Scientist: The target is a response regulatory domain-containing protein from Micromonosporaceae.

Target sequence: MASRPRPLWYPAIAVTASSRIRQEVEQIEQQAGCDIDVTDSLPESRKSARRRPMIIIGTDLVGRVRKPLYCGGIVVVAALDPDDRRAIDHATRINAPHIVALPNGRQWLAAKLLQLMDSR

Starting binder: MTKEEIKKLVEKYVEMLENSDDDKEQGILLRELRQILKDNGVSEDTIFEIIRPIYKKYFMHFNQ

The two are predicted to dock like this:
């Protein structure tokens, strides 16, 4: 049986004003079996970033990020279209190593989140 | 920056990315590559065309 994540992890946080990305996050919560907070506020996400295993930033807001999000875990860019240039243009600028295109990438994102919550 | 210099830089970074298993290191390497190209006068459109295939091969997730 895998050891529990550190007790100081907050849930992952999704940063988006898109209702479609919010709906996708709900599906990812169900598949991962853990909560994901949702906000449309970059300042709110920055306040808790060090305690988050993942920040999921939607392409609707990624262009507003002026400096890297200092996440305790990783930053992932979420797109509804795998060809969305905004995802690629901004992911490298903000140290986001991965892009997930939804809905098709739900399983990858859920598995990655579980890995981060369970690993040290 | 010449086309030959760009090619060598890209090959160096792709090798480092392929040898890395650390998500945060991979993010830093991708940002460094982008910044070097930008600082050496490579256009944003050319940078995108260089970076896009790296993301598509290694770092973009859209298949089940």
């Amino acid at each position: 049986m895998a050891s529990r994540p550190r007790p100081l992890w907050y849930p992952a946080i999704a940063v988006t004003a898109s209702s479609r990305i919010r709906q996708e996050v709900e599906q990812i919560e169900q598949q991962a079996g853990c909560d994901i907070d949702v906000t449309d506020s970059l300042p709110e996400s920055r306040k808790s970033a060090r305690r988050r295993p993942m920040i999921i930033i939607g392409t609707d807001l990624v262009g507003r990020v002026r400096k890297p999000l200092y996440c305790g875990g990783i930053v992932v860019v979420a797109a509804l279209d795998p060809d969305d240039r905004r995802a690629i243009d901004h992911a490298t600028r903000i140290n986001a190593p991965h892009i997930v295109a939804l809905p098709n990438g739900r399983q990858w994102l859920a598995a990655k989140l579980l890995q981060l919550m369970d690993s040290r | 920056m010449t086309k030959e210099e760009i090619k060598k830089l890209v090959e160096k970074y792709v090798e480092m990315l392929e040898n890395s298993d650390d998500d945060k290191e991979q993010g830093i390497l991708l940002r460094e590559l982008r910044q070097i190209l930008k600082d050496n006068g490579v256009s944003e459109d050319t940078i995108f065309e260089i970076i896009r295939p790296i993301y598509k091969k290694y770092f973009m997730h859209f298949n089940q």

Colleague: All structures and binding effects here are computed predictions, not experimental findings.

Scientist: What would you expect from F62G? The binder's loop residue F62 rests against target P82 and A101.

Colleague: Expect stronger binding, probably. G62 only grazes target A101, N104 and G105, and binder H61 loses contact with target V100. The contacts don't explain the gain, though glycine may let the loop settle more comfortably. This design becomes the current lead.

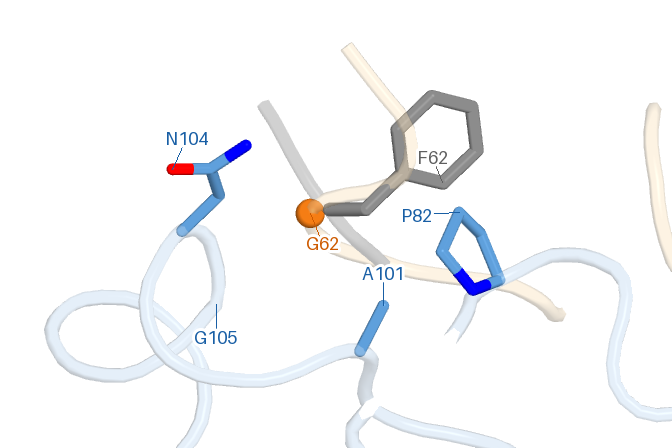
F62G beside target P82, A101, N104 and G105, with the old side chain gray, the new one orange and target residues blue. Dashes in these pictures mark polar contacts in a single prediction; only those that persist from model to model count as bonds in the text.

Scientist: In helix 2, binder L30 grazes target T92 and P97, while R31 touches target P68, T92 and N95 and hydrogen-bonds to the R93 backbone. What do you anticipate from L30T with R31L?

Colleague: A large predicted decline. The binder cannot be placed reliably, so its new contacts are unknown. Leucine's side chain cannot supply that hydrogen bond, and threonine may weaken the helix, but either mutation could be responsible.

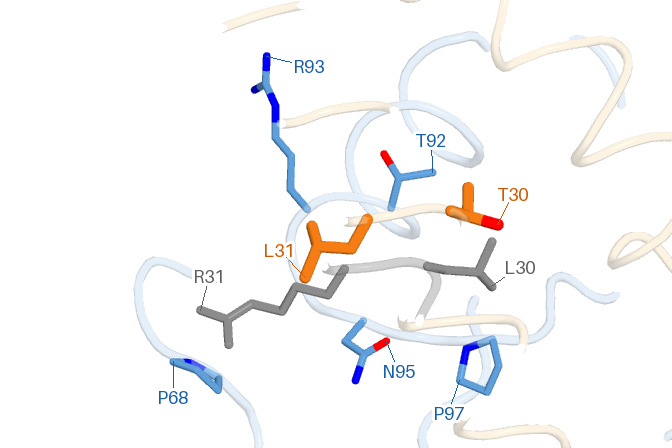
L30T and R31L with target P68, T92, R93, N95 and P97.

Scientist: Binder F48 in helix 3 lies against target R85 and I88, and loop residue N63 brushes target P82 and A101. True or false: F48Y with N63S binds about as well as the current lead?

Colleague: False; it is predicted to bind better, and both mutations carry forward. Each residue keeps its partners, leaving the gain unexplained. Tyrosine's hydroxyl may suit the partly polar surroundings, but serine could contribute too.

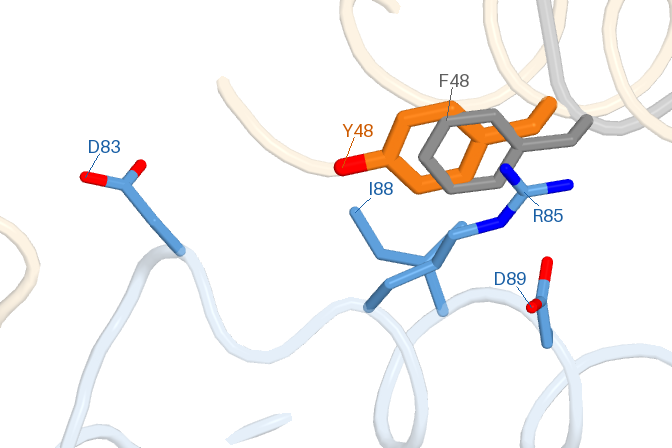
F48Y with target D83, R85, I88 and D89.

Scientist: Binder I28 in helix 2 hardly reaches target N95. Does I28T make the association less stable?

Colleague: No, modelled stability is about the same. T28 is equally peripheral, which probably explains the tolerance, although binder K24 stops resting on target G73. The current lead stays.

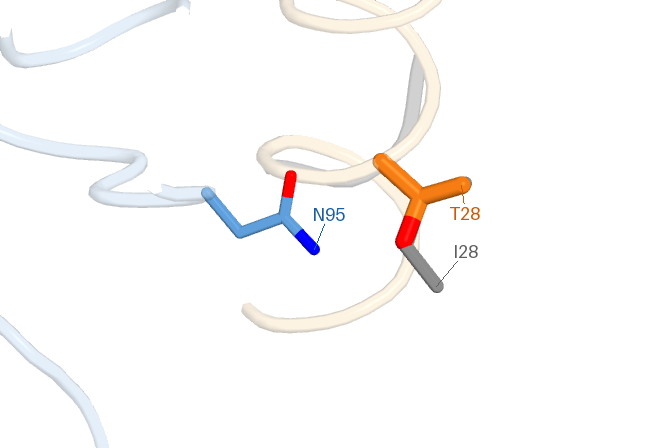
I28T beside target N95.

Scientist: Binder D45 in helix 3 forms a salt bridge with target R85. Is D45K going to bind worse?

Colleague: Yes, the prediction is worse, so D45 stays. Lysine finds no steady partner, and binder I51 loses contact with target I88. Replacing an attraction to arginine with a like charge is the likely cost.

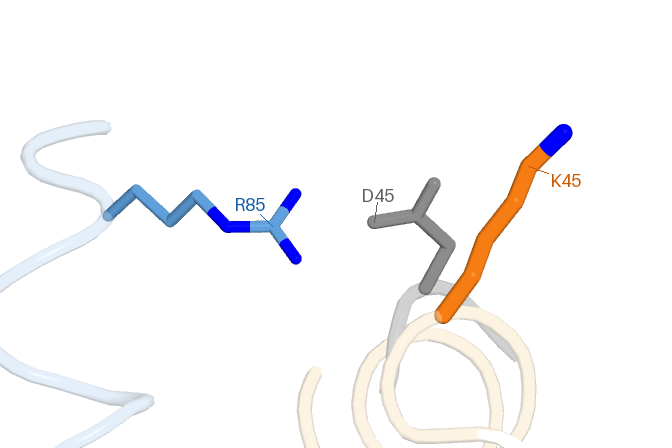
D45K beside target R85.

Scientist: What would you expect from Y48H, given that the binder's tyrosine leans on target R85 and I88?

Colleague: Expect weaker binding, likely. Histidine keeps both partners and adds a hydrogen bond to target D89, but binder I51 again loses target I88. The new bond may not compensate for a smaller, more polar ring. Y48 stays.

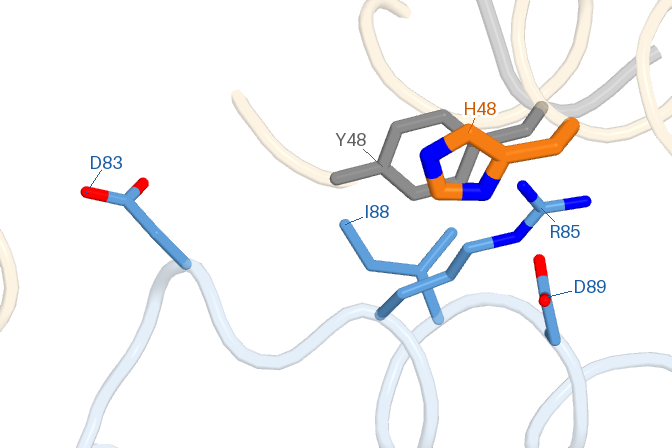
Y48H with target D83, R85, I88 and D89.

Scientist: Binder R31 touches target P68, T92 and N95 and bonds to the R93 backbone, while I51 in helix 3 meets target I88. What do you anticipate from R31N with I51H?

Colleague: A predicted improvement, and both join the current lead. N31 keeps the backbone bond, nestles against target T92, R93 and N95, and adds a hydrogen bond to N95. H51 shifts to target T92. A compact amide plausibly suits this polar patch, though neither mutation can take sole credit.

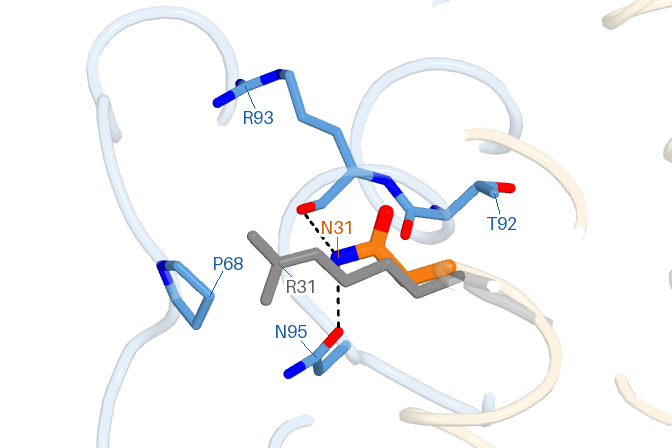
R31N with target P68, T92, R93 and N95.

Scientist: Binder K24 in helix 2 hydrogen-bonds to the target backbone at C71 and G72 and touches G73. Binder loop residue M60 contacts target P82, I88 and I99. True or false: K24Q with M60L binds about as well as the current lead?

Colleague: True, according to the predictions, and neither is kept. Q24 bonds to the backbone of target C71 and G73, while L60 retains only target I99. A hydrogen-bond donor and a medium-sized hydrophobic side chain seem to suffice.

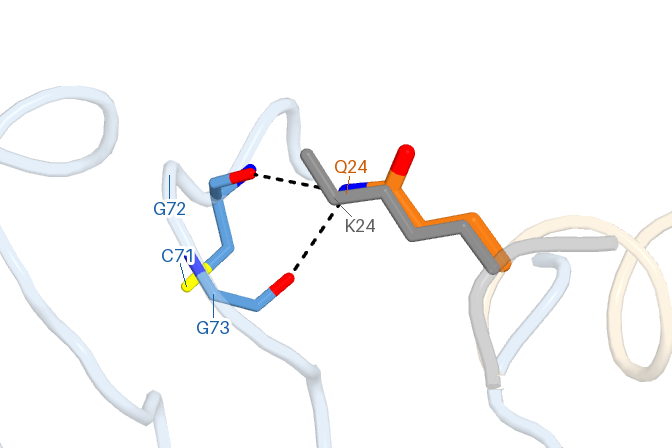
K24Q with target C71, G72 and G73.

Scientist: In helix 2, binder D23 touches target I74, hydrogen-bonds to H98 and pairs with K112. Binder G27 skims target N95 and P97. Does D23T with G27E make the association less stable?

Colleague: Yes, it is computed to be far less stable, and both are dropped. T23 contacts target H98 and K112 without the salt bridge, E27 presses against target P97 and H98, and binder K24 trades its backbone bonds for one to target G73. Lost charge pairing or crowding where glycine sat could be responsible.

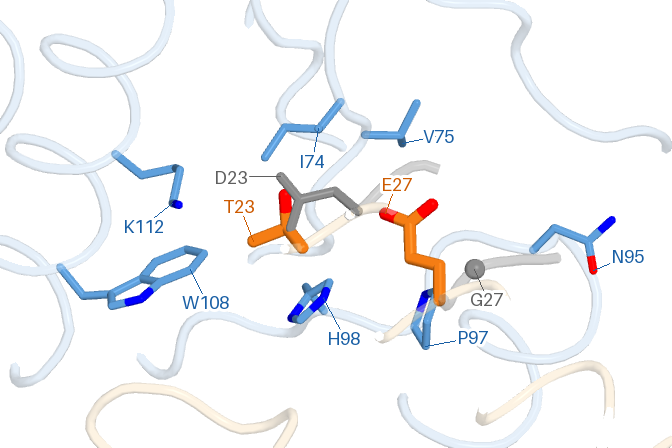
D23T and G27E with target I74, N95, P97, H98 and K112.

Scientist: In helix 3, binder H51 rests on target T92, and K56 forms a salt bridge with target D83. Is H51N with K56R going to bind worse?

Colleague: No, predicted binding is about equal, so the current lead stays. R56 preserves the bridge, N51 only brushes target I88 and T92, and binder R34 nears the like charge of target R93. Either positive side chain apparently serves at position 56.

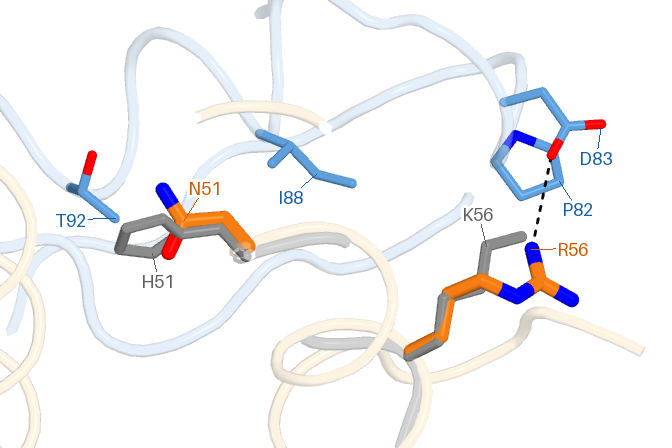
H51N and K56R with target P82, D83, I88 and T92.

Scientist: Binder R52 in helix 3 touches target I88. Binder loop residue H61 hydrogen-bonds to target H98 and W108 and pairs backbones with I99 and A101. What would you expect from R52Y with H61F?

Colleague: Expect much weaker binding; neither is kept. Y52 retains target I88 and bonds to D83. F61 keeps the packing and backbone pairing but loses the side-chain hydrogen bonds. That suggests histidine's ring nitrogens matter, although R52Y may share the blame.

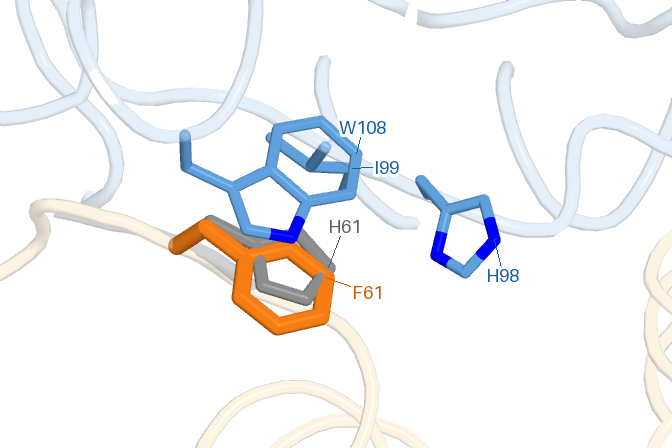
H61F with target H98, I99 and W108.

Scientist: Binder Y48 covers target R85 and I88. F59, at the end of the same helix, lies on target P97 and H98 and pairs backbones with I99. What do you anticipate from Y48Q with F59V?

Colleague: A steep predicted decline, so both rings stay. Q48 leaves its partners to hydrogen-bond with target T92. V59 keeps the backbone pairing and touches target H98 and I99, but loses P97. Binder R52 also nears the positive target R85. Lost aromatic packing at either site may be the cause.

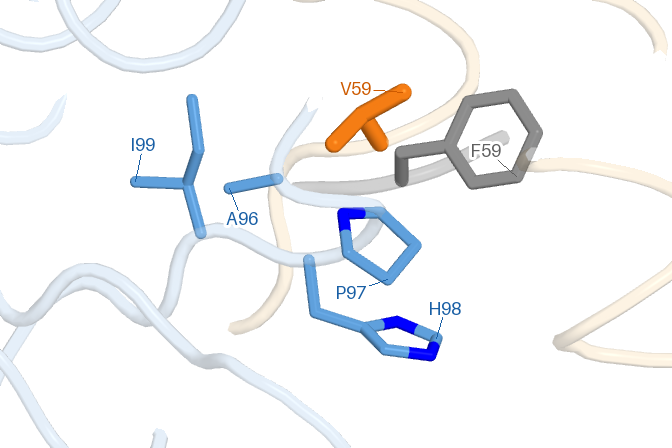
F59V with target A96, P97, H98 and I99.

Scientist: Binder D23 engages target I74, H98 and K112, and H51 touches target T92. True or false: D23E with H51D binds about as well as the current lead?

Colleague: False; it is predicted to bind far worse and is dropped. E23 keeps the salt bridge but not the hydrogen bond to target H98. D51 scarcely reaches target I88 and T92, and binder N31 loses its bond to target N95. A carboxylate may be costly beside the hydrophobic I88.

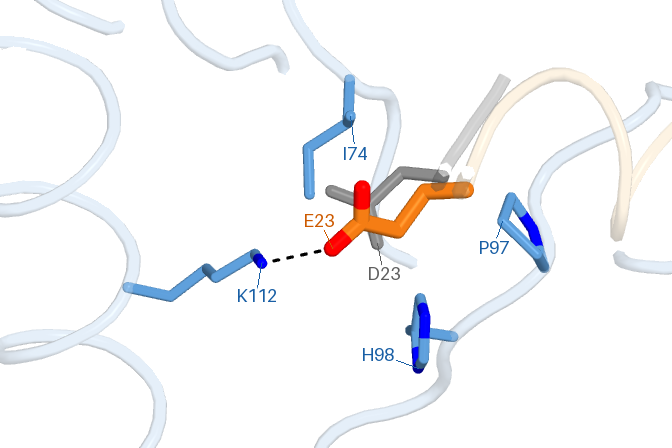
D23E with target I74, P97, H98 and K112.

Scientist: Does D23E alone, starting from those same contacts with target I74, H98 and K112, make the association less stable?

Colleague: No, computed stability is about the same, and it isn't adopted. E23 leaves target I74 but keeps the H98 hydrogen bond and K112 bridge, while binder M60 loses target P82. Either acid seems adequate, which implicates H51D, alone or in combination, in the previous decline.

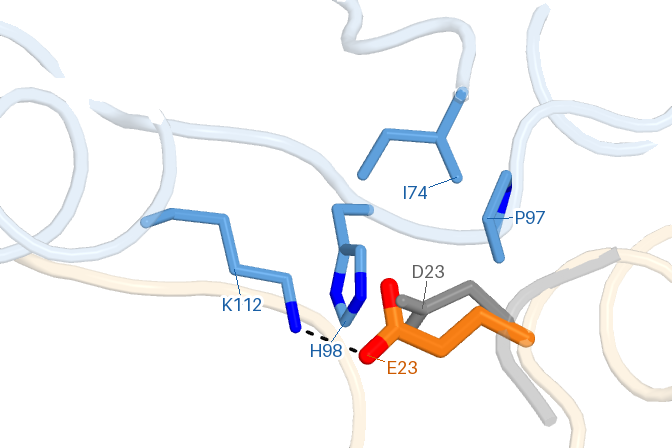
D23E beside target I74, P97, H98 and K112.

Scientist: Is D23E with M60L going to bind worse? Binder D23 has those same partners, and M60 spans target P82, I88 and I99.

Colleague: No, about equally in the predictions, so the current lead stays. E23 still bonds to target H98 and K112, L60 touches only target I99, and binder S63 loses target P82. Methionine's wider reach appears dispensable.

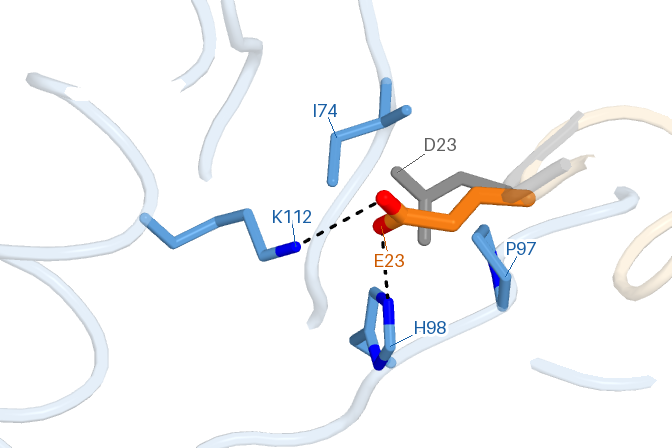
D23E among target I74, P97, H98 and K112.

Scientist: Binder K24 bonds to the backbone of target C71 and G72, and D45 pairs with target R85. What would you expect from K24E with D45E?

Colleague: Expect weaker binding, likely, and neither carries forward. E45 keeps its salt bridge, but E24 has no lasting contact. Unlike lysine or glutamine, glutamate cannot donate hydrogen bonds to backbone carbonyls, making K24E the likelier cause, though it isn't isolated.

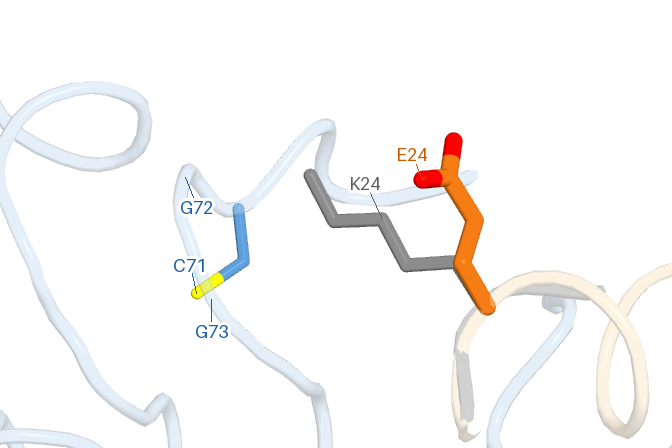
K24E with target C71, G72 and G73.

Scientist: With binder D45 bridging to target R85, and M60 set against target P82, I88 and I99, what do you anticipate from D45E with M60W?

Colleague: A large predicted decline, so both are dropped. Each keeps its partners, so the local contacts don't explain it. Binder N31 loses its bond to target N95 and swaps packing on T92 for a backbone bond. Bulky tryptophan may shift the binder, though D45E could contribute.

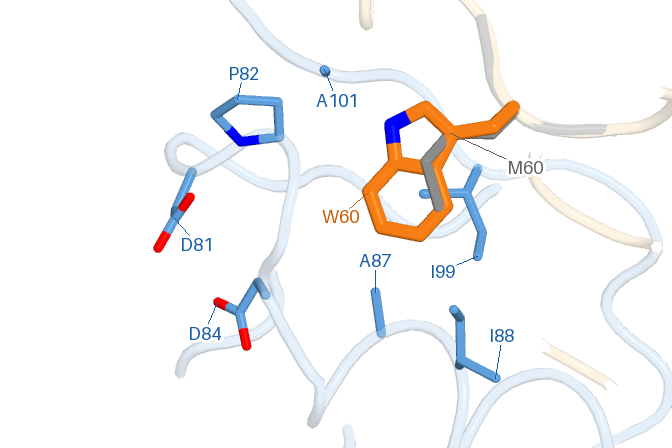
M60W with target P82, A87, I88, I99 and A101.

Scientist: Binder R34 in helix 2 lies along target T92 and R93, and Y48 along target R85 and I88. True or false: R34T with Y48D binds about as well as the current lead?

Colleague: False; modelled binding is far worse, and neither is kept. T34 has no steady partner. D48 gains a salt bridge to target R93 but sits near the negative D89, while binder R52 pairs with D89 and nears the positive target R85. Lost packing and charge repulsion probably outweigh the new bridges.

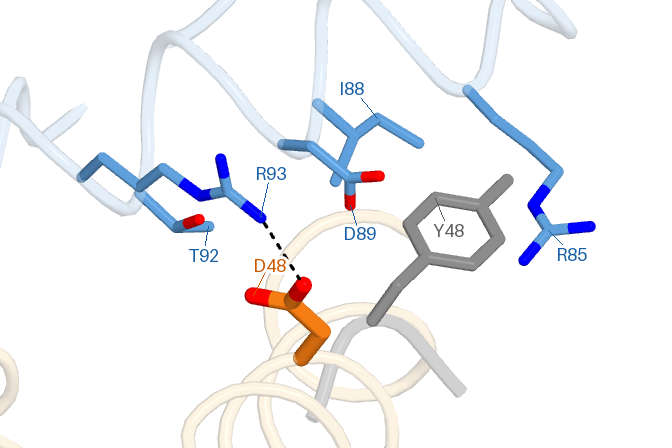
Y48D with target R85, I88, D89, T92 and R93.

Scientist: Which design is best overall?

Colleague: The one carrying F62G, F48Y, N63S, R31N and I51H. It is predicted to bind far better than the start, with a confidently modelled interface.

Final binder: MTKEEIKKLVEKYVEMLENSDDDKEQGILLNELRQILKDNGVSEDTIYEIHRPIYKKYFMHGSQ

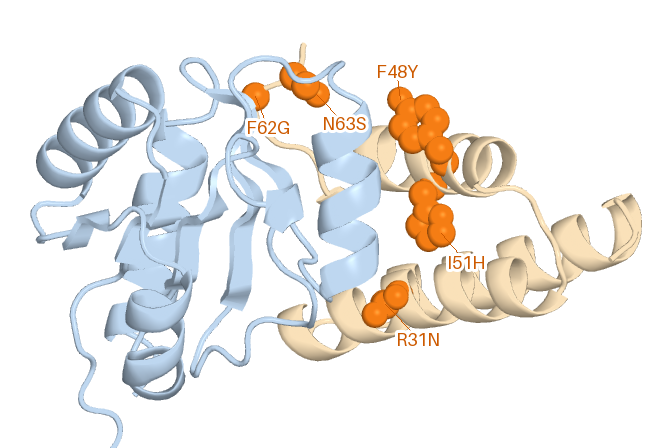
The final complex, with the target pale blue, the binder pale orange and side chains that differ from the start as orange spheres.

Scientist: What does this target want from a binder?

Colleague: In helix 2, the predictions favor an acid at binder position 23 for target H98 and K112, a hydrogen-bond donor at 24 for the backbone around target C71, and asparagine at 31 for target R93 and N95. In helix 3, they favor an acid at 45 facing target R85, a large aromatic at 48 over target I88, histidine at 51 and a positive charge at 56 facing target D83.

Along the target strand from H98 to A101, they favor backbone pairing through binder F59 and H61, a medium hydrophobic residue at 60, and small residues at 62 and 63. Several of these preferences rest on paired mutations and remain tentative.

They disfavor lysine at 45 and histidine at 48, and probably acids at 24, 48 or 51, leucine at 31, tryptophan at 60 and phenylalanine at 61. An added hydrogen bond or salt bridge does not reliably repay lost packing.